Substitutions in a nanobody against Usher syndrome type-1G protein

Target, Usher syndrome type-1G protein: ETSPLETFLASLHMEDFAALLRQEKIDLEALMLCSDLDLRSISVPLGPREKILGAVRRRRQAMERPPALEDTEL

Starting nanobody, numbered sequentially along the chain: EVQLQESGGGLVQAGGSLRLSCAASGSTISDYNNGWYRQAPGKQREVVAVIIHKGRTLYVDSVKGRFTISRDNAKNTVYLQMNSLKPEDTAVYYCNVRLDDYGYEEEWGKGTLVTVSS

This is the structural model for those sequences.
């Protein structure tokens, strides 16, 4: 069973950080908002922080493109 | 079952303020991560702010210093205080609760429209 967070980390070869992020209750949605300082505060080393933050930046940029169909059912 | 109801949206002039509320029923939301998301016309829904169950708050860069997420456990309600509003903040705002640590289960509100005019 692979969560969105684990899938994201696997694409970076960072699977080992999944447990740390879950312990801090940082799921993928929260990770999208983390700064360098946030990751440093939970002891993510510099190299991994740079890879994660770079990937977060790329993902946020991709989300700024127009969406496909939107589910508006209430 | 958890149900979420947003309120507080409306029309406001640039520079103004609004406070969004998300009242929850069916579960204690302070046990989970809570978030506010928004979707502007022609864009994908984006995360705006998250409050982690231990109280850490996180914000997208475009709202830092202007928006504050908070939670009132006695009312089972999460808030988004929006100050110094700009036209680019115009969107439907949704609240969300993450019901597991893996991100598979979540509940969404129906959304509340915020329109910021210049």
């Amino acid at each position: 069973e692979t969560s969105p967070l684990e899938t994201f980390l696997a694409s970076l070869h960072m699977e080992d950080f999944a447990a740390l992020l879950r312990q801090e209750k940082i799921d993928l949605e929260a990770l999208m908002l983390c700064s360098d300082l946030d990751l440093r505060s939970i002891s993510v080393p510099l190299g991994p922080r740079e890879k994660i933050l770079g990937a977060v930046r790329r993902r946020r940029q991709a989300m700024e493109r127009p969406p496909a169909l939107e589910d508006t059912e209430l | 079952e958890v149900q979420l109801q947003e309120s507080g949206g409306g029309l406001v002039q640039a520079g103004g303020s609004l406070r969004l509320s998300c009242a929850a029923s069916g579960s204690t939301i302070s046990d989970y991560n809570n978030g506010w998301y928004r979707q502007a016309p022609g864009k994908q829904r984006e995360v705006v702010a998250v409050i982690i169950h231990k109280g850490r708050t996180l914000y997208v860069d475009s709202v830092k210093g202007r928006f504050t997420i908070s939670r009132d456990n006695a009312k089972n309600t999460v808030y988004l205080q929006m100050n110094s509003l700009k036209p680019e903040d115009t969107a439907v705002y949704y609240c969300n609760v993450r019901l597991d640590d893996y991100g598979y289960e979540e509940e969404w509100g129906k959304g509340t429209l915020v329109t910021v005019s210049s």

All structures and outcomes below were computed, and none was measured at the bench.

Design 1 combined N33Q in CDR1 with V50M, H53R and K54R in CDR2. Binder N33 hydrogen-bonded to the backbone of target K25, while V50, H53 and K54 met target L33, K25 and, faintly, Q23, respectively. With these swapped in, the nanobody was predicted to bind much as before. Q33 kept the hydrogen bond, M50 additionally reached target E29 and A30, R53 bonded to the target Q23 backbone, and R54 paired with target E24. Binder I52 lost its contact with target K25, so gains and losses may have cancelled. The starting sequence remained the parent.

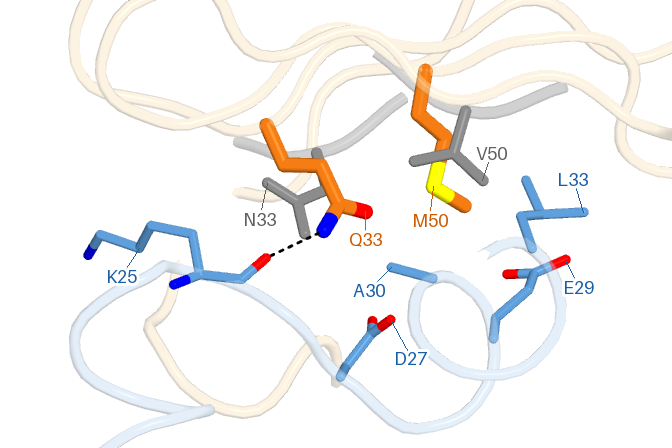
V50M and N33Q near target K25, E29, A30 and L33, with old side chains gray, new ones orange and target residues blue. The close-ups each come from a single predicted structure, whose polar contacts are dashed; a bond that most other predictions lack is treated as absent in the text.

Design 2 carried I52L in CDR2 and R98K, Y102N and G103E in CDR3. I52 rested on target K25, R98 formed salt bridges with target D27 and E29, Y102 lay against target S3 and R22, and G103 had no steady partner. In their presence, predicted binding was enhanced, and this became the parent. L52 made only glancing contacts, K98 kept only target E29, and N102 only target S3. Despite nearby negative charges, E103 settled against target D27 and L28 and hydrogen-bonded to the latter's backbone, while binder K54 bonded to the target Q23 backbone. These backbone bonds may have outweighed the losses, though no substitution was isolated.

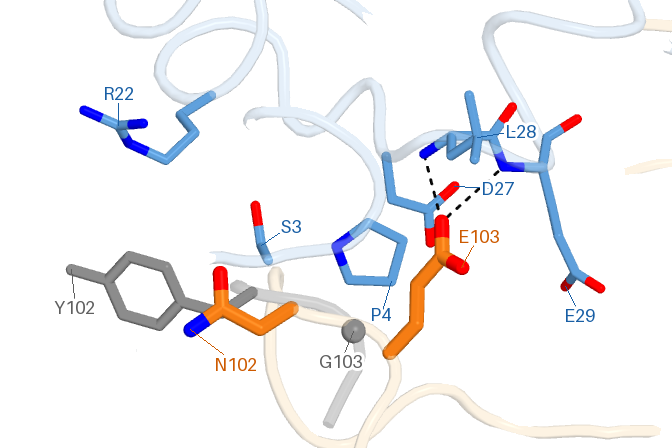
G103E and Y102N with target S3, R22, D27, L28 and E29.

Design 3 was H53G, removing a CDR2 ring that leaned on target K25. Once glycine was in place, the nanobody was predicted to bind far more tightly, and the substitution was carried forward. G53 only grazed target K25, but neighbouring L52 now packed against target I26. Less bulk or more backbone freedom probably let the loop seat better.

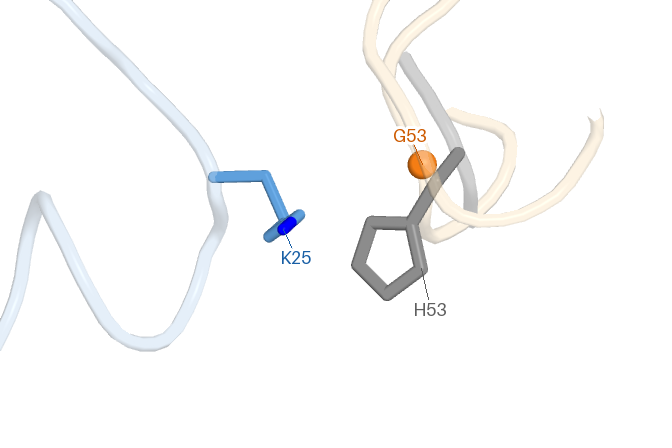
H53G beside target K25.

Design 4 combined N34M in CDR1, Y59R in CDR2 and Y104E in CDR3. N34 had no steady contact, Y59 brushed target L33, and Y104 lay on target E1 and P4 while bonding to the target T2 backbone. Modelled binding with this set improved, making it the parent. M34 and R59 added no contacts, E104 sat near the like-charged target E1, and binder K98 lost its salt bridge to target E29. The contacts did not explain the gain.

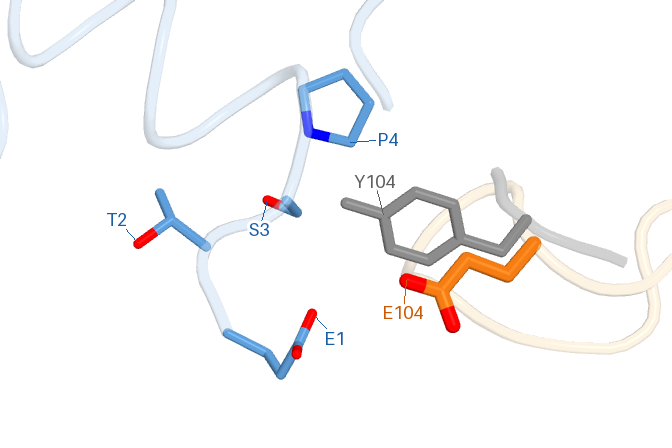
Y104E with target E1, T2, S3 and P4.

Design 5 was D31N, neutralizing a CDR1 aspartate that scarcely reached target K25. Predicted binding moved in neither direction, and the parent was kept. N31 was just as peripheral, which suggested that the charge here mattered little.

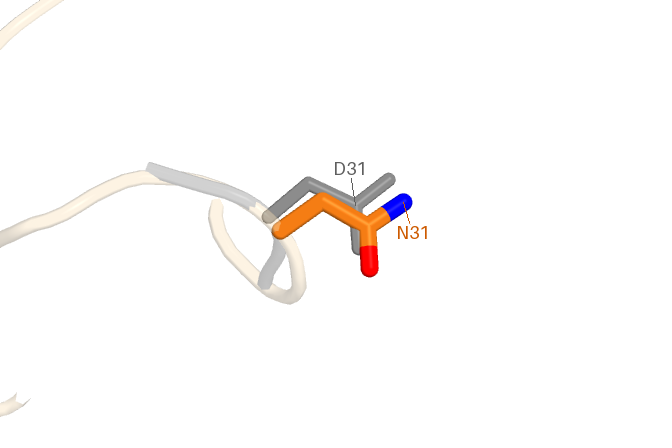
D31N, with no target residue close enough to draw.

Design 6 was E106Q, at a CDR3 position with no steady target contact. The swap left the nanobody predicted to bind about like the parent, which was retained. Q106 also found no partner, as expected for a side chain outside the interface.

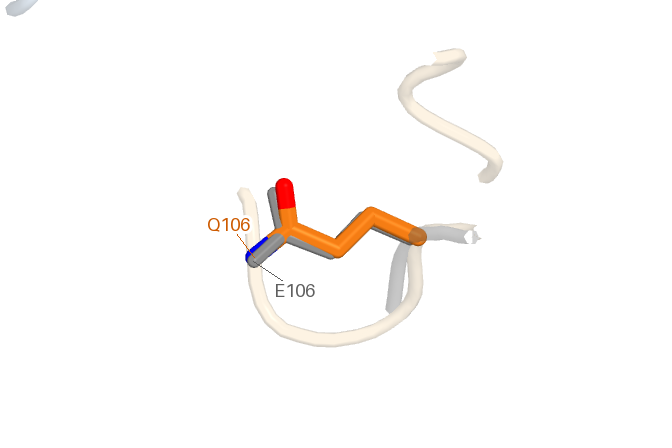
E106Q, with no target residue within drawing range.

Design 7 changed CDR2 with V50G, L52F, L58V and R59E. V50 touched target L33, L52 lay across target K25, I26 and A30, L58 covered target A30, L33 and C34, and R59 skimmed target L33. In the presence of all four, predicted binding was greatly diminished. No reliable pose emerged, so new contacts could not be read. Shrinking positions 50 and 58 may have uncovered the hydrophobic patch around target L33, and phenylalanine may have crowded position 52.

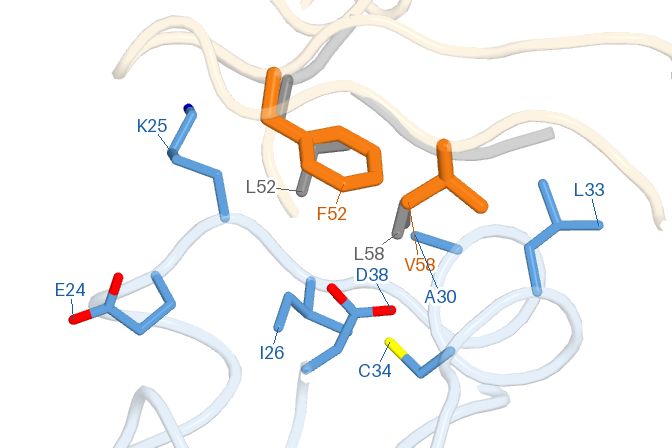
L52F and L58V laid onto the parent's pose, with target K25, I26, A30, L33 and C34.

Design 8 carried L52V, R56L, L58N and N102D. The two leucines met at target A30, R56 made a salt bridge to target D38 and a hydrogen bond to target S41, and N102 touched target S3. Once these were replaced, the nanobody was expected to bind far more loosely, and the set was dropped. Its position on the target was uncertain. Loss of the charge pair and reduced nonpolar packing were plausible causes that could not be separated.

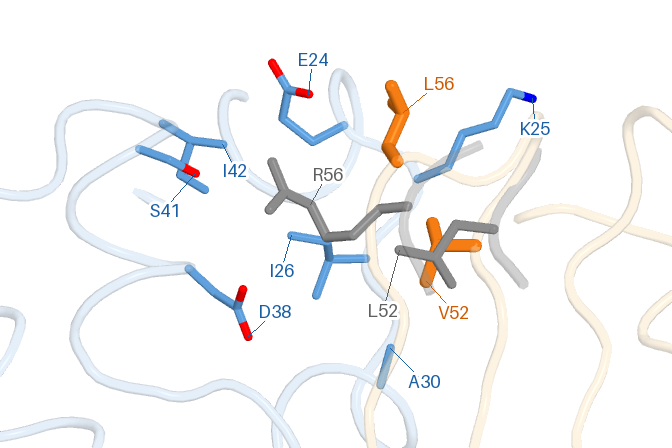
L52V and R56L with target K25, I26, A30, D38 and S41.

Design 9 was N33D, replacing the amide that hydrogen-bonded to the target K25 backbone with a similarly sized carboxylate. Computed binding with aspartate worsened sharply. D33 hardly reached target K25, although binder L58 gained contact with target D38 and binder K98 paired with target D27 and E29. Asparagine can donate a hydrogen bond to a backbone carbonyl and charged aspartate cannot, which likely explained the loss. The parent kept N33.

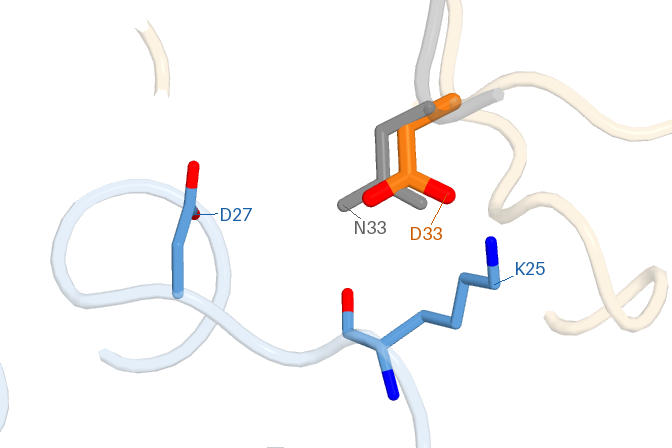
N33D near target K25 and D27.

Design 10 combined M34S with two reversions, G53H and E103G. M34 had no steady contact, G53 grazed target K25, and E103 lay on target D27 and bonded to the target L28 backbone. The predicted direction for binding was steeply downward, so the parent stood. S34 stayed out of contact, G103 lost the backbone bond, and H53 regained target K25 while binder L52 lost it. This fitted design 3, where histidine seemed to hinder L52, though the other substitutions may have contributed.

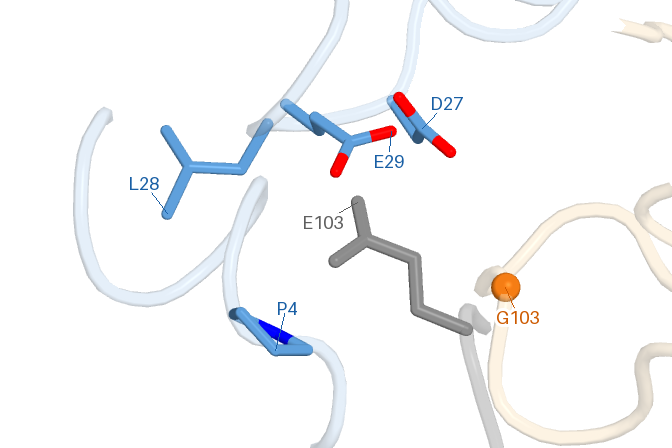
E103G with target P4, D27, L28 and E29.

Design 11 was E103H alone, replacing the glutamate that bonded to the target L28 backbone beside the like-charged target D27. With histidine swapped in, modelled binding ended up about level with the parent, which was kept. H103 still lay against target D27 and now hydrogen-bonded to it. That bond, along with relief of the repulsion, probably offset the lost backbone bond.

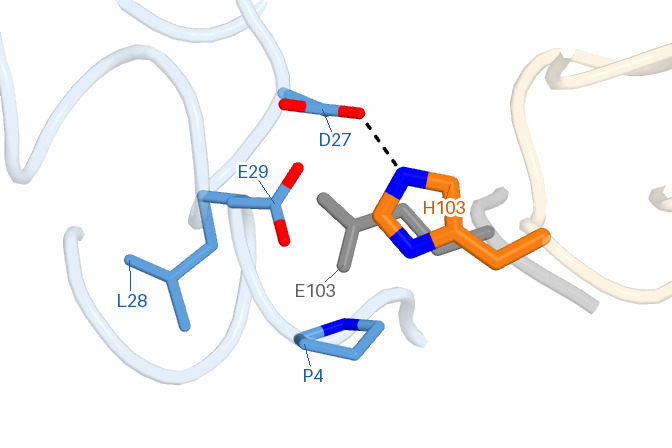
E103H with target P4, D27, L28 and E29.

Design 12 was N33W, putting a large aromatic ring where asparagine bonded to the target K25 backbone. In its presence, predicted binding was much diminished, and it was not kept. The nanobody could not be placed with confidence. Tryptophan probably could not reproduce the short amide's hydrogen-bond geometry.

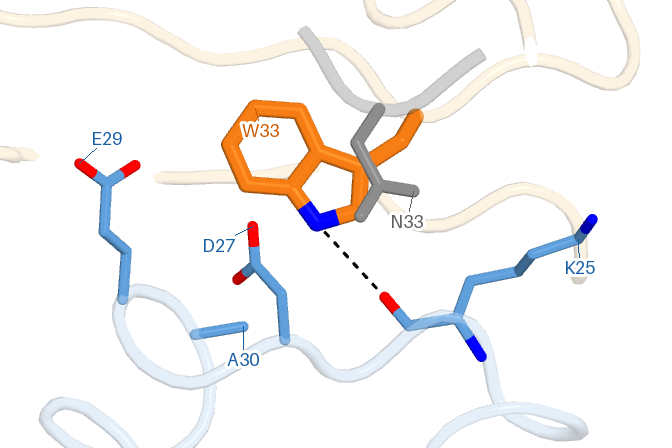
N33W with target K25, D27, E29 and A30.

Design 13 carried L58I, R59I and E103R. L58 covered target A30, L33 and C34, R59 skimmed target L33, and E103 engaged target D27 and L28. Once all three were changed, the modelled nanobody bound far more loosely, and the parent stayed. I58 retained only target L33, I59 had no steady contact, and R103 paired with target E1 instead of its former neighbours. Isoleucine branches nearer the backbone than leucine and may have fitted the patch poorly, but the lost backbone bond at 103 could also have mattered.

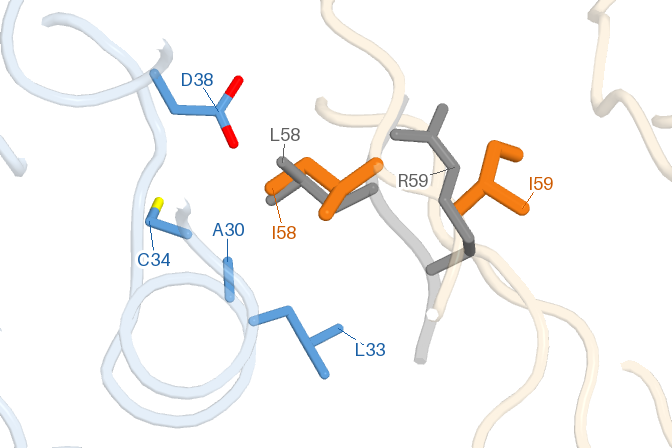
L58I and R59I with target A30, L33, C34 and D38.

Design 14 combined L52F, L58S and D101A. L52 rested on target K25, I26 and A30, L58 covered the patch around target L33, and D101 in CDR3 formed a salt bridge with target K25. Predicted binding with these worsened greatly, and they were discarded. No dependable pose was found. Serine offered little nonpolar surface, alanine could not pair with lysine, and phenylalanine added bulk, so any of them could have been responsible.

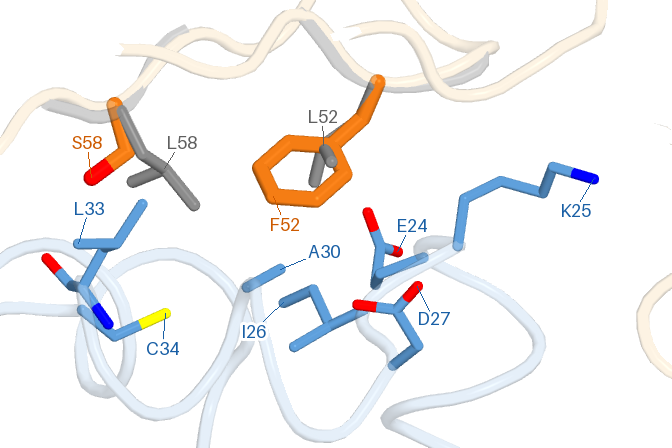
L52F and L58S laid onto the parent's pose, with target K25, I26, A30, L33 and C34.

Design 15 carried V50Y, G53Y and D101N. V50 touched target L33, while G53 grazed target K25 and D101 paired with that same lysine. Computed binding headed sharply downward, leaving the parent in place. The binding geometry was unresolved. A ring at 53 had already been disfavored with histidine, although crowding at 50 or the missing charge at 101 could equally have contributed.

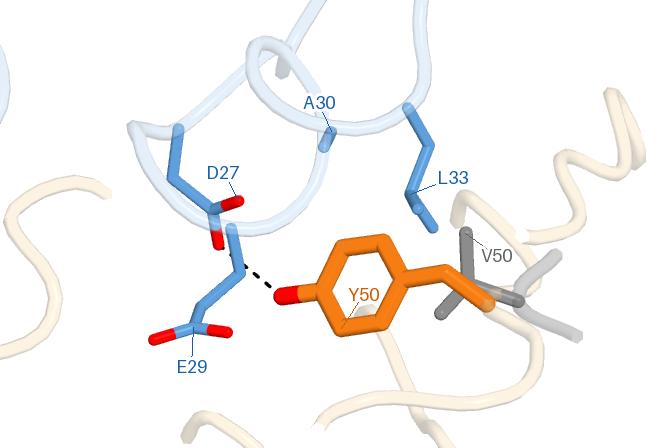
V50Y with target D27, E29, A30 and L33.

Design 16 was L58G alone, removing the side chain that covered target A30, L33 and C34. The swap gave a far weaker predicted binder and was not kept. G58 made only faint contact with target L33, and binder R56 gained a salt bridge to target E24, perhaps reflecting a shifted pose. This isolated position 58 and suggested that its hydrophobic packing was a major support of the interface.

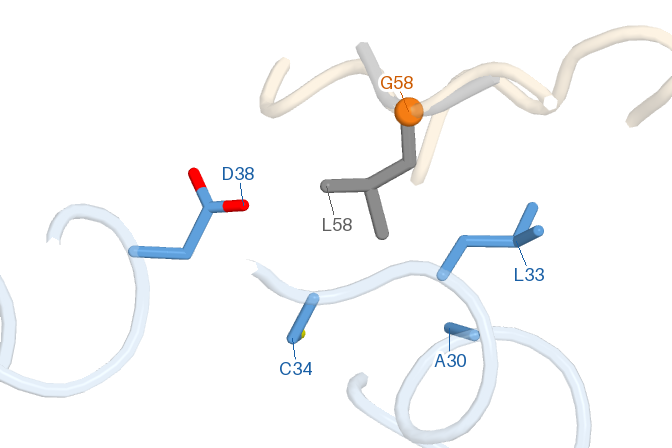
L58G with target A30, L33, C34 and D38.

Design 17 combined N33W, V50M, N102Y and E103R. N33 and E103 bonded to the backbone of target K25 and L28, respectively, V50 touched target L33, and N102 touched target S3. In their presence, modelled binding fell a long way, and the parent was retained. W33 lay on target D27, M50 spread over target E29, A30 and L33, Y102 met target R22, and R103 had no steady partner. Binder R56 and K98 gained salt bridges, but these apparently could not replace both backbone bonds and the lost pairing of binder D101 with target K25.

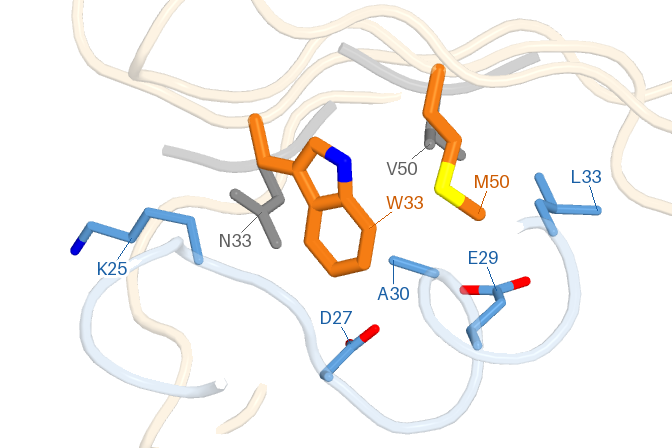
V50M and N33W with target K25, D27, E29, A30 and L33.

Design 18 was N33S, placing a shorter polar side chain where asparagine bonded to the target K25 backbone. Once serine was in place, the nanobody was predicted to bind more loosely, though the loss was smaller than with aspartate or tryptophan. S33 only brushed target K25, while binder K98 regained its salt bridge to target E29. Serine was probably too short to make the backbone bond, but added neither charge nor bulk. It was not carried forward.

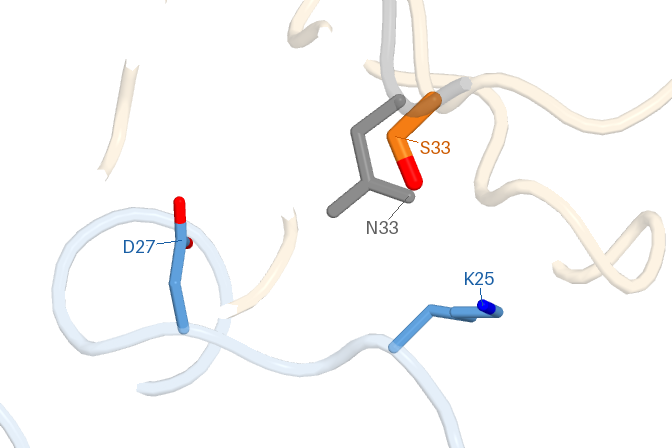
N33S near target K25 and D27.

The best overall was design 4, which carried N34M, I52L, H53G, Y59R, R98K, Y102N, G103E and Y104E. It had a confidently modelled interface and was predicted to bind far better than the starting nanobody.

Final sequence: EVQLQESGGGLVQAGGSLRLSCAASGSTISDYNMGWYRQAPGKQREVVAVILGKGRTLRVDSVKGRFTISRDNAKNTVYLQMNSLKPEDTAVYYCNVKLDDNEEEEEWGKGTLVTVSS

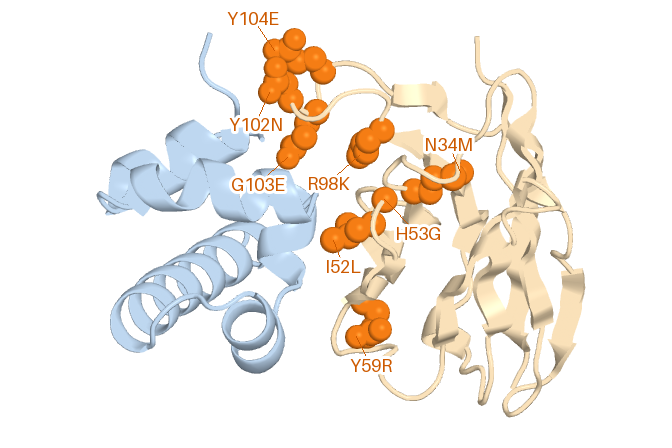
The final complex, with the target pale blue, the binder pale orange and side chains that differ from the start as orange spheres.

For this target, the predictions most clearly favored asparagine at binder position 33 to bond to the target K25 backbone, leucine at 58 to cover target A30, L33 and C34, and glycine at 53, which appeared to let binder L52 settle against target I26. Binder position 103 accepted glutamate or histidine, each hydrogen-bonding around target D27 and L28.

Binder V50 on target L33, and the salt bridges from binder R56 to target D38 and binder D101 to target K25, looked worth keeping, although they were changed only in combinations. Framework residues Y37 and V47, on target E29 and L33 respectively, were never varied.

The predictions disfavored aspartate, tryptophan or serine at binder position 33, histidine at 53 and glycine at 58. Every combination that replaced L58, or put phenylalanine at 52 or arginine at 103, also fared poorly. Extra salt bridges, especially from binder K98, repeatedly appeared in weaker predicted binders and did not make up for lost backbone hydrogen bonds or hydrophobic fit.